# Interface mutations in a minibinder against a tautomerase-like protein

## The starting design and its binding site

The starting design was a helical minibinder of 84 residues, modelled against a largely helical surface of its target, a tautomerase cis-CaaD-like domain-containing protein from leotiomyceta. All structures and effects described here were predicted rather than measured, and real binding may differ.

Target sequence: MPKWVFNCNAGVFTAAEKKQIAEGMTKLYTSVGLPAFYCHTHFIELAPENMYAGGETPKALTTVSIYHIARGFDTPQVEAFFFKALDDILRPILKPKGIEWESGIYEARRELWRINGLVPPETGSEMEKKWAKENRVTDEEDLFKVQKLSRL

Starting binder sequence: SSEAEEAMAKLVRSMAQGMMMYAVAGMNGGREEEQKEFIAEFLREFGNNLDFLRKLAEYTQENYGDSEAGQIIVALVEKVMAEQ

Structure prediction before any mutation:
Amino acid sequence: MPKWVFNCNAGVFTAAEKKQIAEGMTKLYTSVGLPAFYCHTHFIELAPENMYAGGETPKALTTVSIYHIARGFDTPQVEAFFFKALDDILRPILKPKGIEWESGIYEARRELWRINGLVPPETGSEMEKKWAKENRVTDEEDLFKVQKLSRL
Amino acid sequence: SSEAEEAMAKLVRSMAQGMMMYAVAGMNGGREEEQKEFIAEFLREFGNNLDFLRKLAEYTQENYGDSEAGQIIVALVEKVMAEQ
């Protein structure tokens, strides 16, 4: 589950820029086999009284929290290329606006991730390919049985 | 098979995935030449490990060879190999 959460002032991004970022980030992950519906892009617009840096109201700041589930995106090589890809997406929008930005990646283990209560398919598995092709969760009942999960 | 083979396979896969994401981002941004040079410079740090570079090209071709980004990466890996 790649999830990008932007915390920013209202008006930093136009609707078109938000959609551009959402499409660009999705293409990064689908290019390496993740289902498109795994990719979440959220924009949280904050009033000035709800955002501080160094105890002060920032004039032009955006922070991006990037949440990854462990699937091999945590090696130095992937990190270096990922931050270059991230810059290619953000810099053309933020730099001309004079907006400073900070990005951080937060990793979680696969076993700490659920979709509809299911542990998602293993990387490169036939089930992952099926979810990617259909762009949705499939085979839920069978997966609950195979994973020996309680539905209560 | 061996721990060394598994570590090599993980490195190859990890590198291919990272380059794929960067290539895709750069293609959309119109920075293709700058991107190619960055990837090539990065790959030259592995220039004296032809076994790694060969496996990287093979993996990228097999898994991403149908995409434009994958084809660019294979060409860059082969270019760096030829420089050695």

Helix 1 of the binder supplied most of the interface. Its M21 reached into a hydrophobic patch formed by target L28, V32, F73 and F82, while binder Q17, M20 and V24 lay along the target helix bearing K27, S31 and V32. Binder L11, M15, M19, Y22 and A25 followed another target helix from Q77 to A85, and binder S14 formed a hydrogen bond with target T75.

Beyond helix 1, the binder loop residue R31 made a salt bridge with target D88. F38 and F42 of binder helix 2 converged on target F81, and Y64 of binder helix 3 rested against target V32.

## The face of helix 1 and neighbouring helix 2

The G29A mutation added a methyl group at the end of binder helix 1, where the glycine had made no lasting contact with the target. The mutant was predicted to bind more tightly than the starting design and became the current lead. A29 lay against target D88. This added contact may have helped, as may the greater helix propensity of alanine.

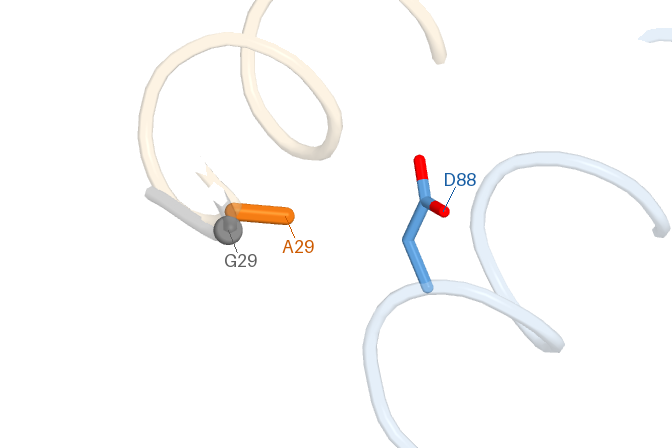
Binder G29A beside target D88, with the old side chain in gray, the new one in orange and target residues in blue. Throughout, dashed lines are the polar contacts of just the one model drawn; the discussion ignores those that don't recur across predictions.

G18M placed a long side chain where the binder glycine had only grazed target V78 and F81. Upon this mutation, the complex was predicted to form less readily, and G18 was retained. M18 reached target F73, V78 and F82, but binder M21 lost F73, and binder L11 and M15 left target Q77. The new methionine probably competed with M21 for space and disturbed the seating of the helix.

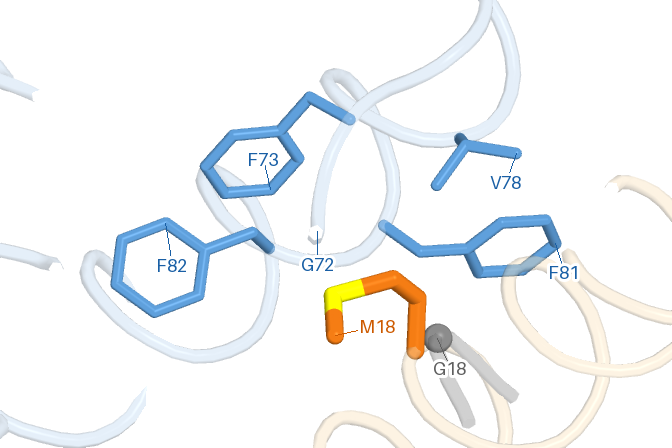
Binder G18M with target G72, F73, V78, F81 and F82.

A40L enlarged a residue of binder helix 2 that had no consistent partner on the target. The variant showed essentially unchanged predicted binding and was not carried forward. The leucine also stayed clear of the target, so its extra hydrophobic surface presumably had nothing to offer the interface.

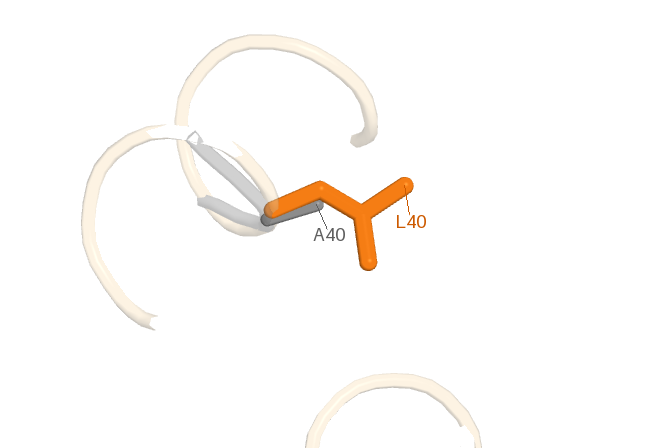
Binder A40L, with no target residue near enough to be drawn.

A25G removed the methyl group through which this helix 1 position met target A85. The mutant was predicted to bind more loosely than the current lead and was set aside. G25 only brushed target L28 and D88, and the A85 contact was gone. Both the loss of a small, close-fitting group and the flexibility that glycine brings to a helix could account for the result.

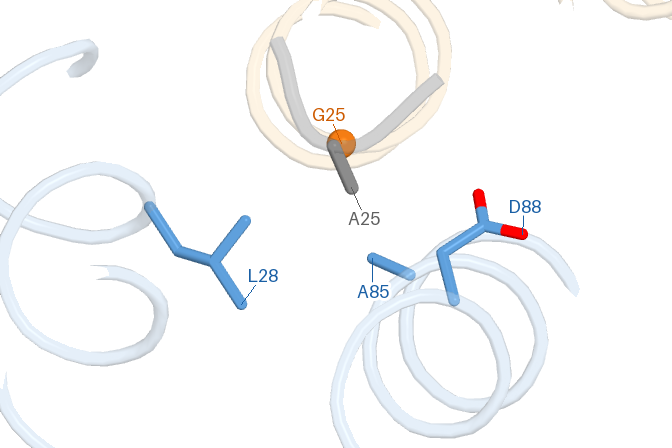
Binder A25G with target L28, A85 and D88.

F38Y added a hydroxyl to a helix 2 ring that lay against target F81 and K84. The modelled complex formed about as readily as before, and the current lead kept F38. The tyrosine touched the same target residues, suggesting that the ring did the useful work and the hydroxyl was merely tolerated. Binder L11 lost target Q77 here, as it had with A40L, so that contact appeared dispensable.

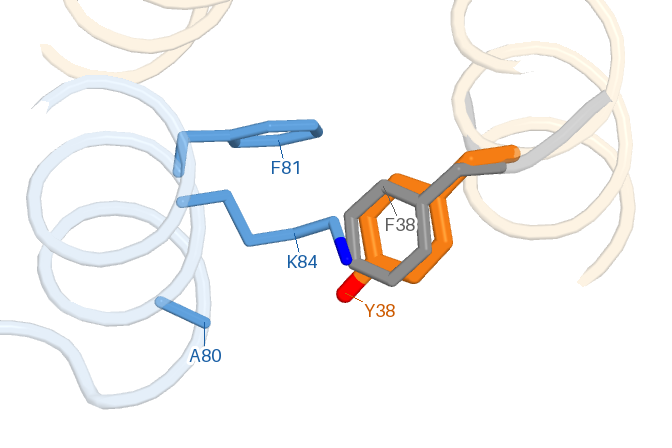
Binder F38Y with target A80, F81 and K84.

A25F put an aromatic ring in place of the binder alanine facing target A85. This variant showed far poorer predicted binding and was dropped. F25 touched target G24, L28, D88 and I89 instead of A85, and binder helix 2 picked up contacts with target Q77, A80 and F81. The ring was probably too large for the alanine's site, so the added contacts may have reflected a less favourable seating of the binder.

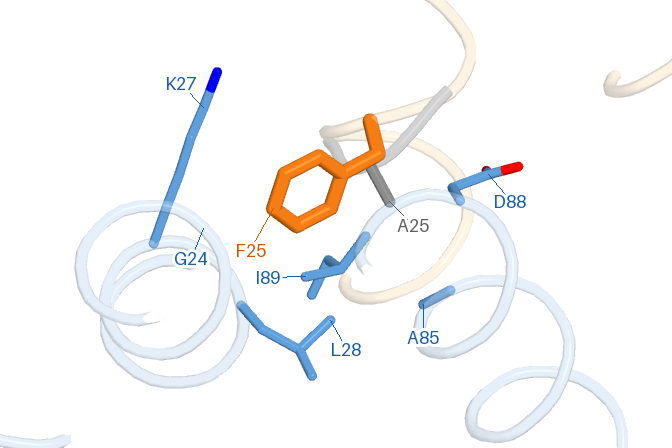
Binder A25F with target G24, K27, L28, A85, D88 and I89.

## Along the target helices bearing S31 and F81

Y64N replaced the helix 3 tyrosine that rested on target V32 with a short polar residue. The mutant was predicted to hold the target more loosely, and Y64 was kept. N64 formed a hydrogen bond with the backbone of target S31 but no longer covered V32. Such a bond must compete with water, and it apparently did not repay the lost nonpolar contact.

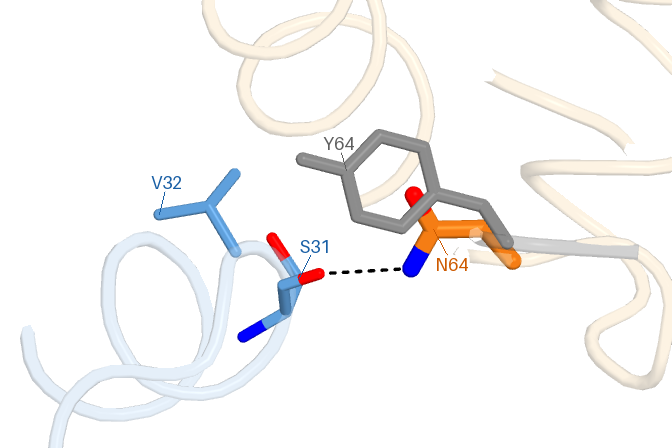
Binder Y64N with target S31 and V32.

V24Y enlarged the binder valine that sat against target K27 and S31. Upon this change, the complex was predicted to form far less readily, and the valine stayed. The tyrosine found no new partners, while binder M21 lost its contact with target F73. The ring may have wedged helix 1 out of position, a cost not offset by new hydrogen bonds from binder Q17 and E45 to target R71 and Q77, respectively.

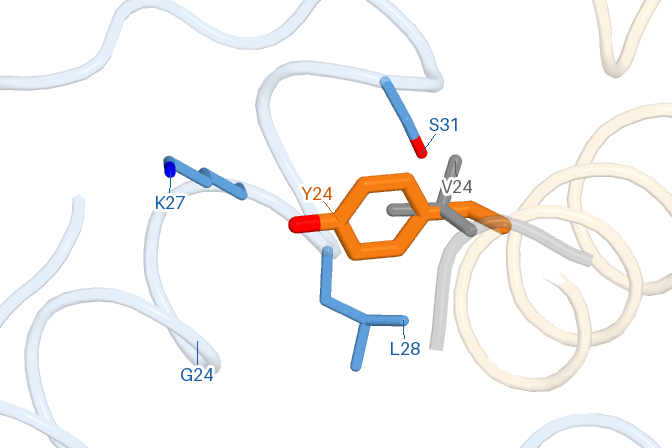
Binder V24Y with target G24, K27, L28 and S31.

M19W exchanged a binder methionine lying on target F81 for tryptophan. The variant showed much poorer computed binding and was not retained. W19 still touched F81, and the contacts alone did not explain so large a change. One possibility was that the rigid indole fitted badly in a space to which flexible methionine could adapt.

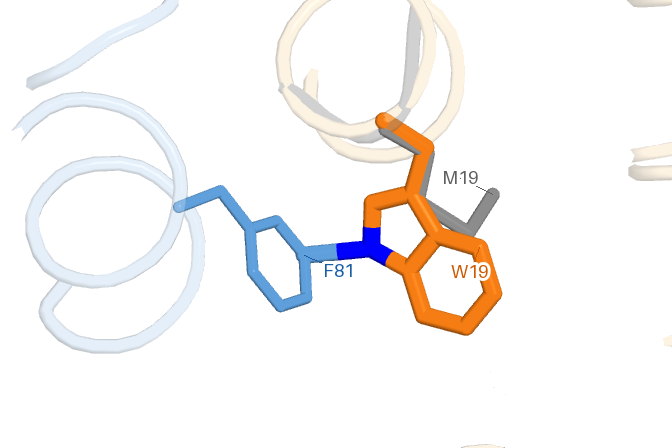
Binder M19W beside target F81.

A25Y introduced tyrosine at the binder position that met target A85. The mutant was expected to bind more loosely, and the current lead was unchanged. Y25 reached target G24, D88 and I89, binder Y22 took up the A85 contact, and binder N28 formed a hydrogen bond with target K27. Excess bulk was again the likely problem, although these neighbouring contacts may have made the penalty milder than with phenylalanine.

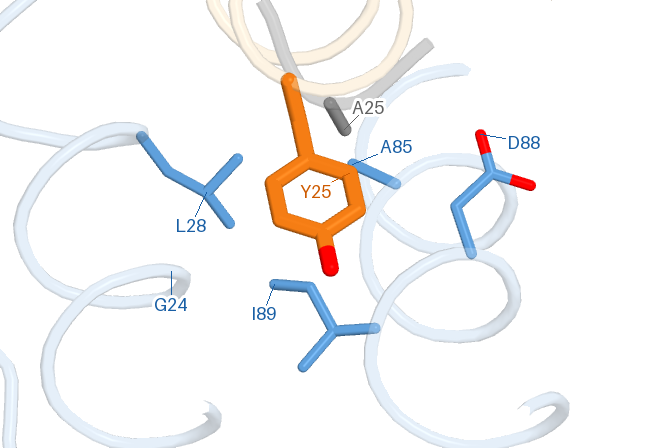
Binder A25Y with target G24, L28, A85, D88 and I89.

F42L substituted leucine for the helix 2 phenylalanine that touched target Q77 and F81. Upon this mutation, the complex was predicted to form more readily, and G29A+F42L became the current lead. L42 kept the same partners, and binder I39 now also reached F81. Elsewhere, binder K10 gained a salt bridge with target D74, and binder Q17 a hydrogen bond with target R71. The smaller side chain may have let the helices settle more comfortably while preserving hydrophobic contact.

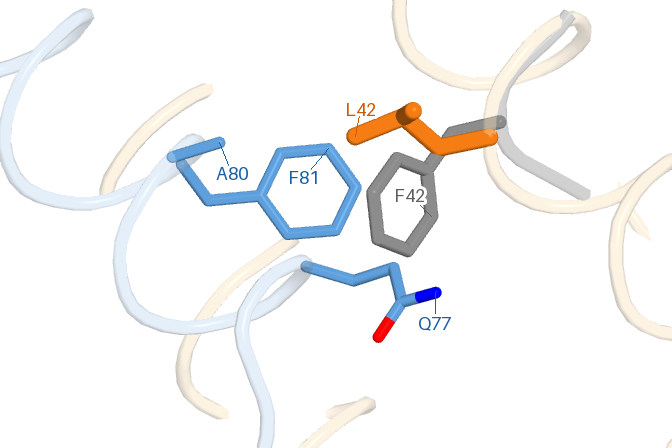
Binder F42L with target Q77, A80 and F81.

M19W was then made in the G29A+F42L background, where the binder methionine still lay on target F81. The variant showed far poorer predicted binding and was discarded. W19 stayed on F81, but binder M15 lost that residue, binder M21 lost target F82, and the salt bridge from binder K10 to target D74 disappeared. A large penalty in both backgrounds suggested that tryptophan suited this site poorly whether position 42 held phenylalanine or leucine.

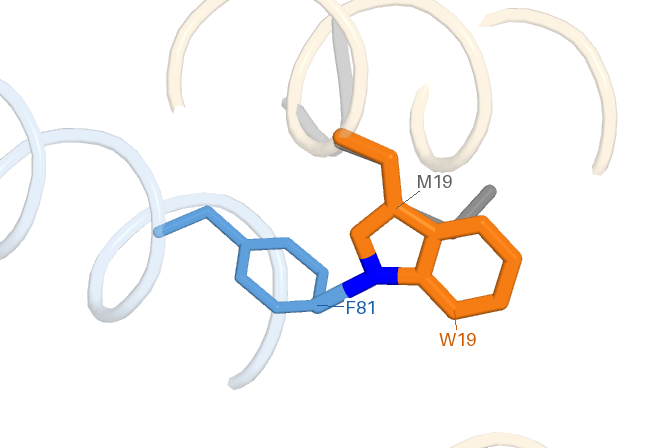
Binder M19W with target F81.

M20F placed a ring where the binder methionine had spanned target S31 and V32. This mutant was predicted to bind more loosely, so M20 remained. F20 touched only S31, and binder Y64 also lost V32. The flexible methionine probably shared that valine with Y64 in a way that a rigid ring could not.

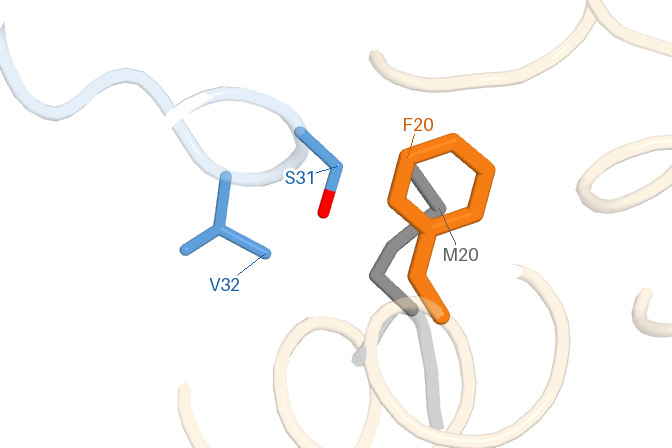
Binder M20F with target S31 and V32.

## Helix 2 and the middle of helix 1

F38L shrank the binder residue that, in the current lead, lay across target A80, F81 and K84. The modelled complex formed less readily, and the mutation was not kept. L38 reached only K84. Together with the tolerance of tyrosine, this suggested that position 38 needed the reach of an aromatic ring, even though the same exchange had been favourable one helical turn away at position 42.

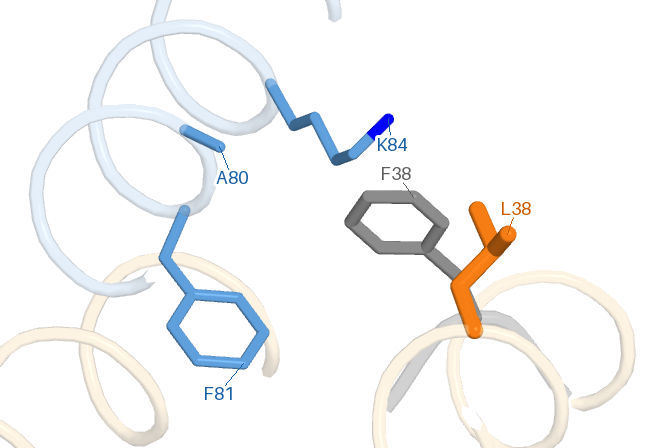
Binder F38L with target A80, F81 and K84.

F46W enlarged a helix 2 ring that rested against target Q77 in the current lead. The variant showed poorer predicted binding and was set aside. Despite its size, W46 made only glancing contact with Q77, perhaps because the indole could not take up the orientation of the phenyl ring.

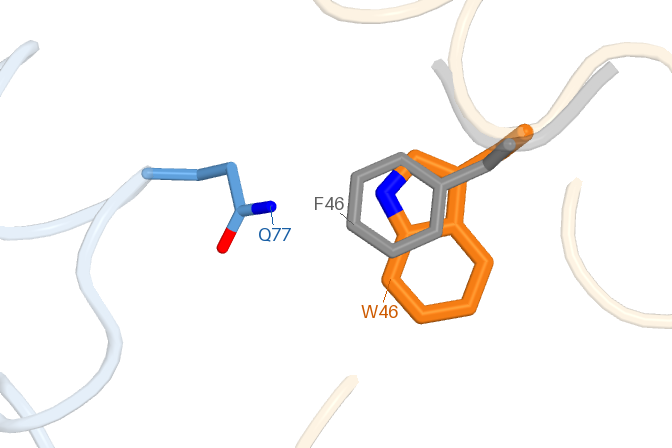
Binder F46W beside target Q77.

F46N replaced the same binder phenylalanine, and its contact with target Q77, with a small amide. The mutant was predicted to bind more loosely, and F46 was retained. N46 formed a hydrogen bond with Q77. As at position 64, a polar bond seemed a poor substitute for a well-placed ring, even though the partner here was itself a polar side chain.

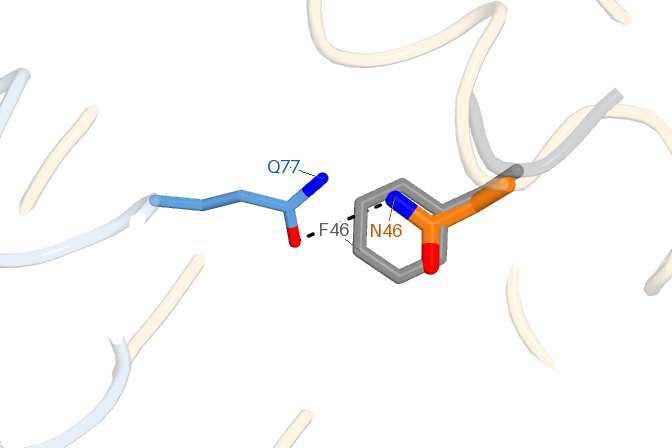
Binder F46N beside target Q77.

Q35M changed a helix 2 glutamine that had no persistent contact with the target. Upon this mutation, the complex was predicted to form more readily, making G29A+Q35M+F42L the current lead. M35 made no lasting target contact either, so the interface offered no explanation. Improved packing within the binder was possible but remained conjecture.

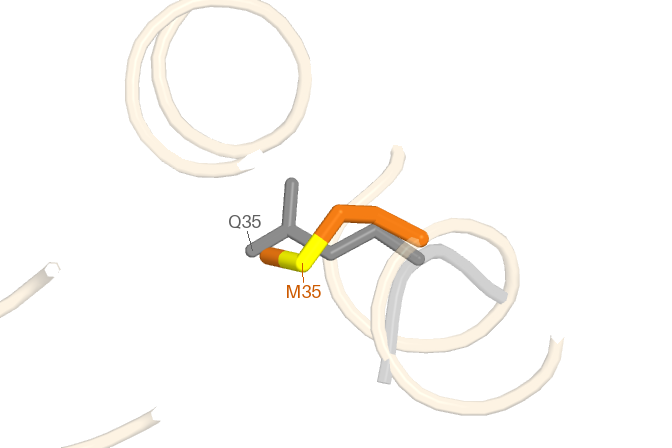
Binder Q35M, with no target residue close enough to be shown.

M20N shortened the binder methionine that covered target S31 and V32 and made it polar. The variant showed poorer computed binding and was not carried forward. N20 formed a hydrogen bond with the backbone of S31 but gave up V32. Both substitutions at this position had lost that valine, pointing to nonpolar contact with it as the likely contribution of methionine.

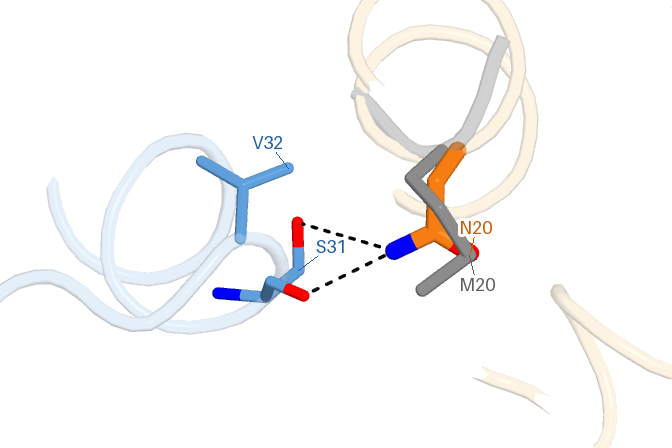
Binder M20N with target S31 and V32.

A25K introduced a long, positively charged side chain where the binder alanine met target A85. The mutant was predicted to bind far more loosely, and the current lead stood. K25 lay against target D88 and I89 without forming a salt bridge, while binder V24 lost target K27 and binder A29 lost D88. Like the aromatic residues, lysine appeared too large for the site, and a nearby acidic residue did not compensate.

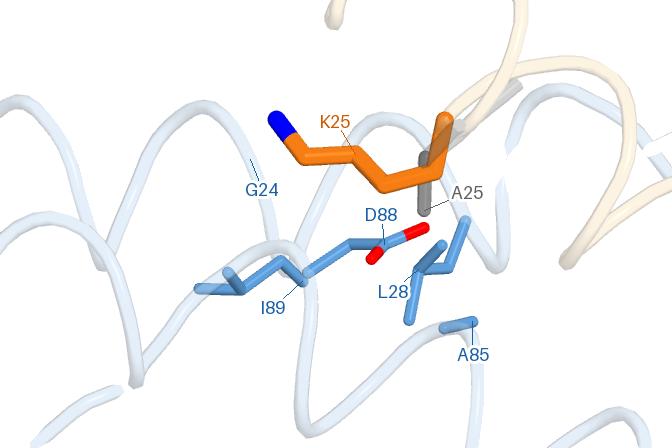
Binder A25K with target G24, L28, A85, D88 and I89.

## The interface as a whole

The best design overall was G29A+Q35M+F42L. It was predicted to bind far better than the starting design, and its interface was modelled with confidence.

Final binder sequence: SSEAEEAMAKLVRSMAQGMMMYAVAGMNAGREEEMKEFIAELLREFGNNLDFLRKLAEYTQENYGDSEAGQIIVALVEKVMAEQ

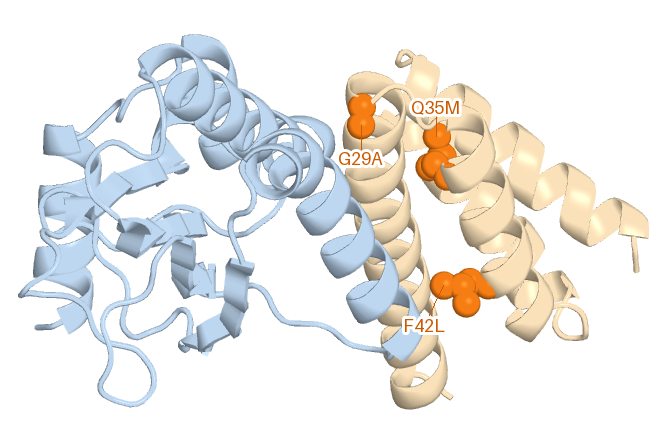
The whole final complex, with the target in pale blue, the binder in pale orange and the side chains changed by G29A+Q35M+F42L as orange spheres.

The predictions favoured a closely seated helix 1 with flexible hydrophobic side chains at its centre. In the final model, binder M21 engaged target L28, Y29, V32, R71 and F82, binder M15 and M19 met target F81, and binder M20 shared target V32 with Y64 of helix 3. Where the helix ran close to the target, small residues were preferred: glycine at 18, valine at 24, and alanine at 25 and 29. Position 25 was especially selective, with alanine preferred to both glycine and every larger residue tried.

On helix 2, the predictions favoured an aromatic ring at 38 and leucine at 42 around target F81, phenylalanine at 46 against target Q77, and methionine at the noncontacting position 35. Salt bridges flanked this core, joining binder K10, R31 and E34 to target D74, D88 and K84, respectively, although these binder positions, like M15 and M21, were not tested by mutation.

The changes to avoid were added bulk at binder positions 18, 24 and 25, large rigid rings in place of the methionines at 19 and 20, tryptophan at 46, and asparagine in place of the nonpolar contacts at 20, 46 and 64. Against this target, predicted binding seemed to depend more on well-fitting hydrophobic side chains than on extra contacts or isolated hydrogen bonds.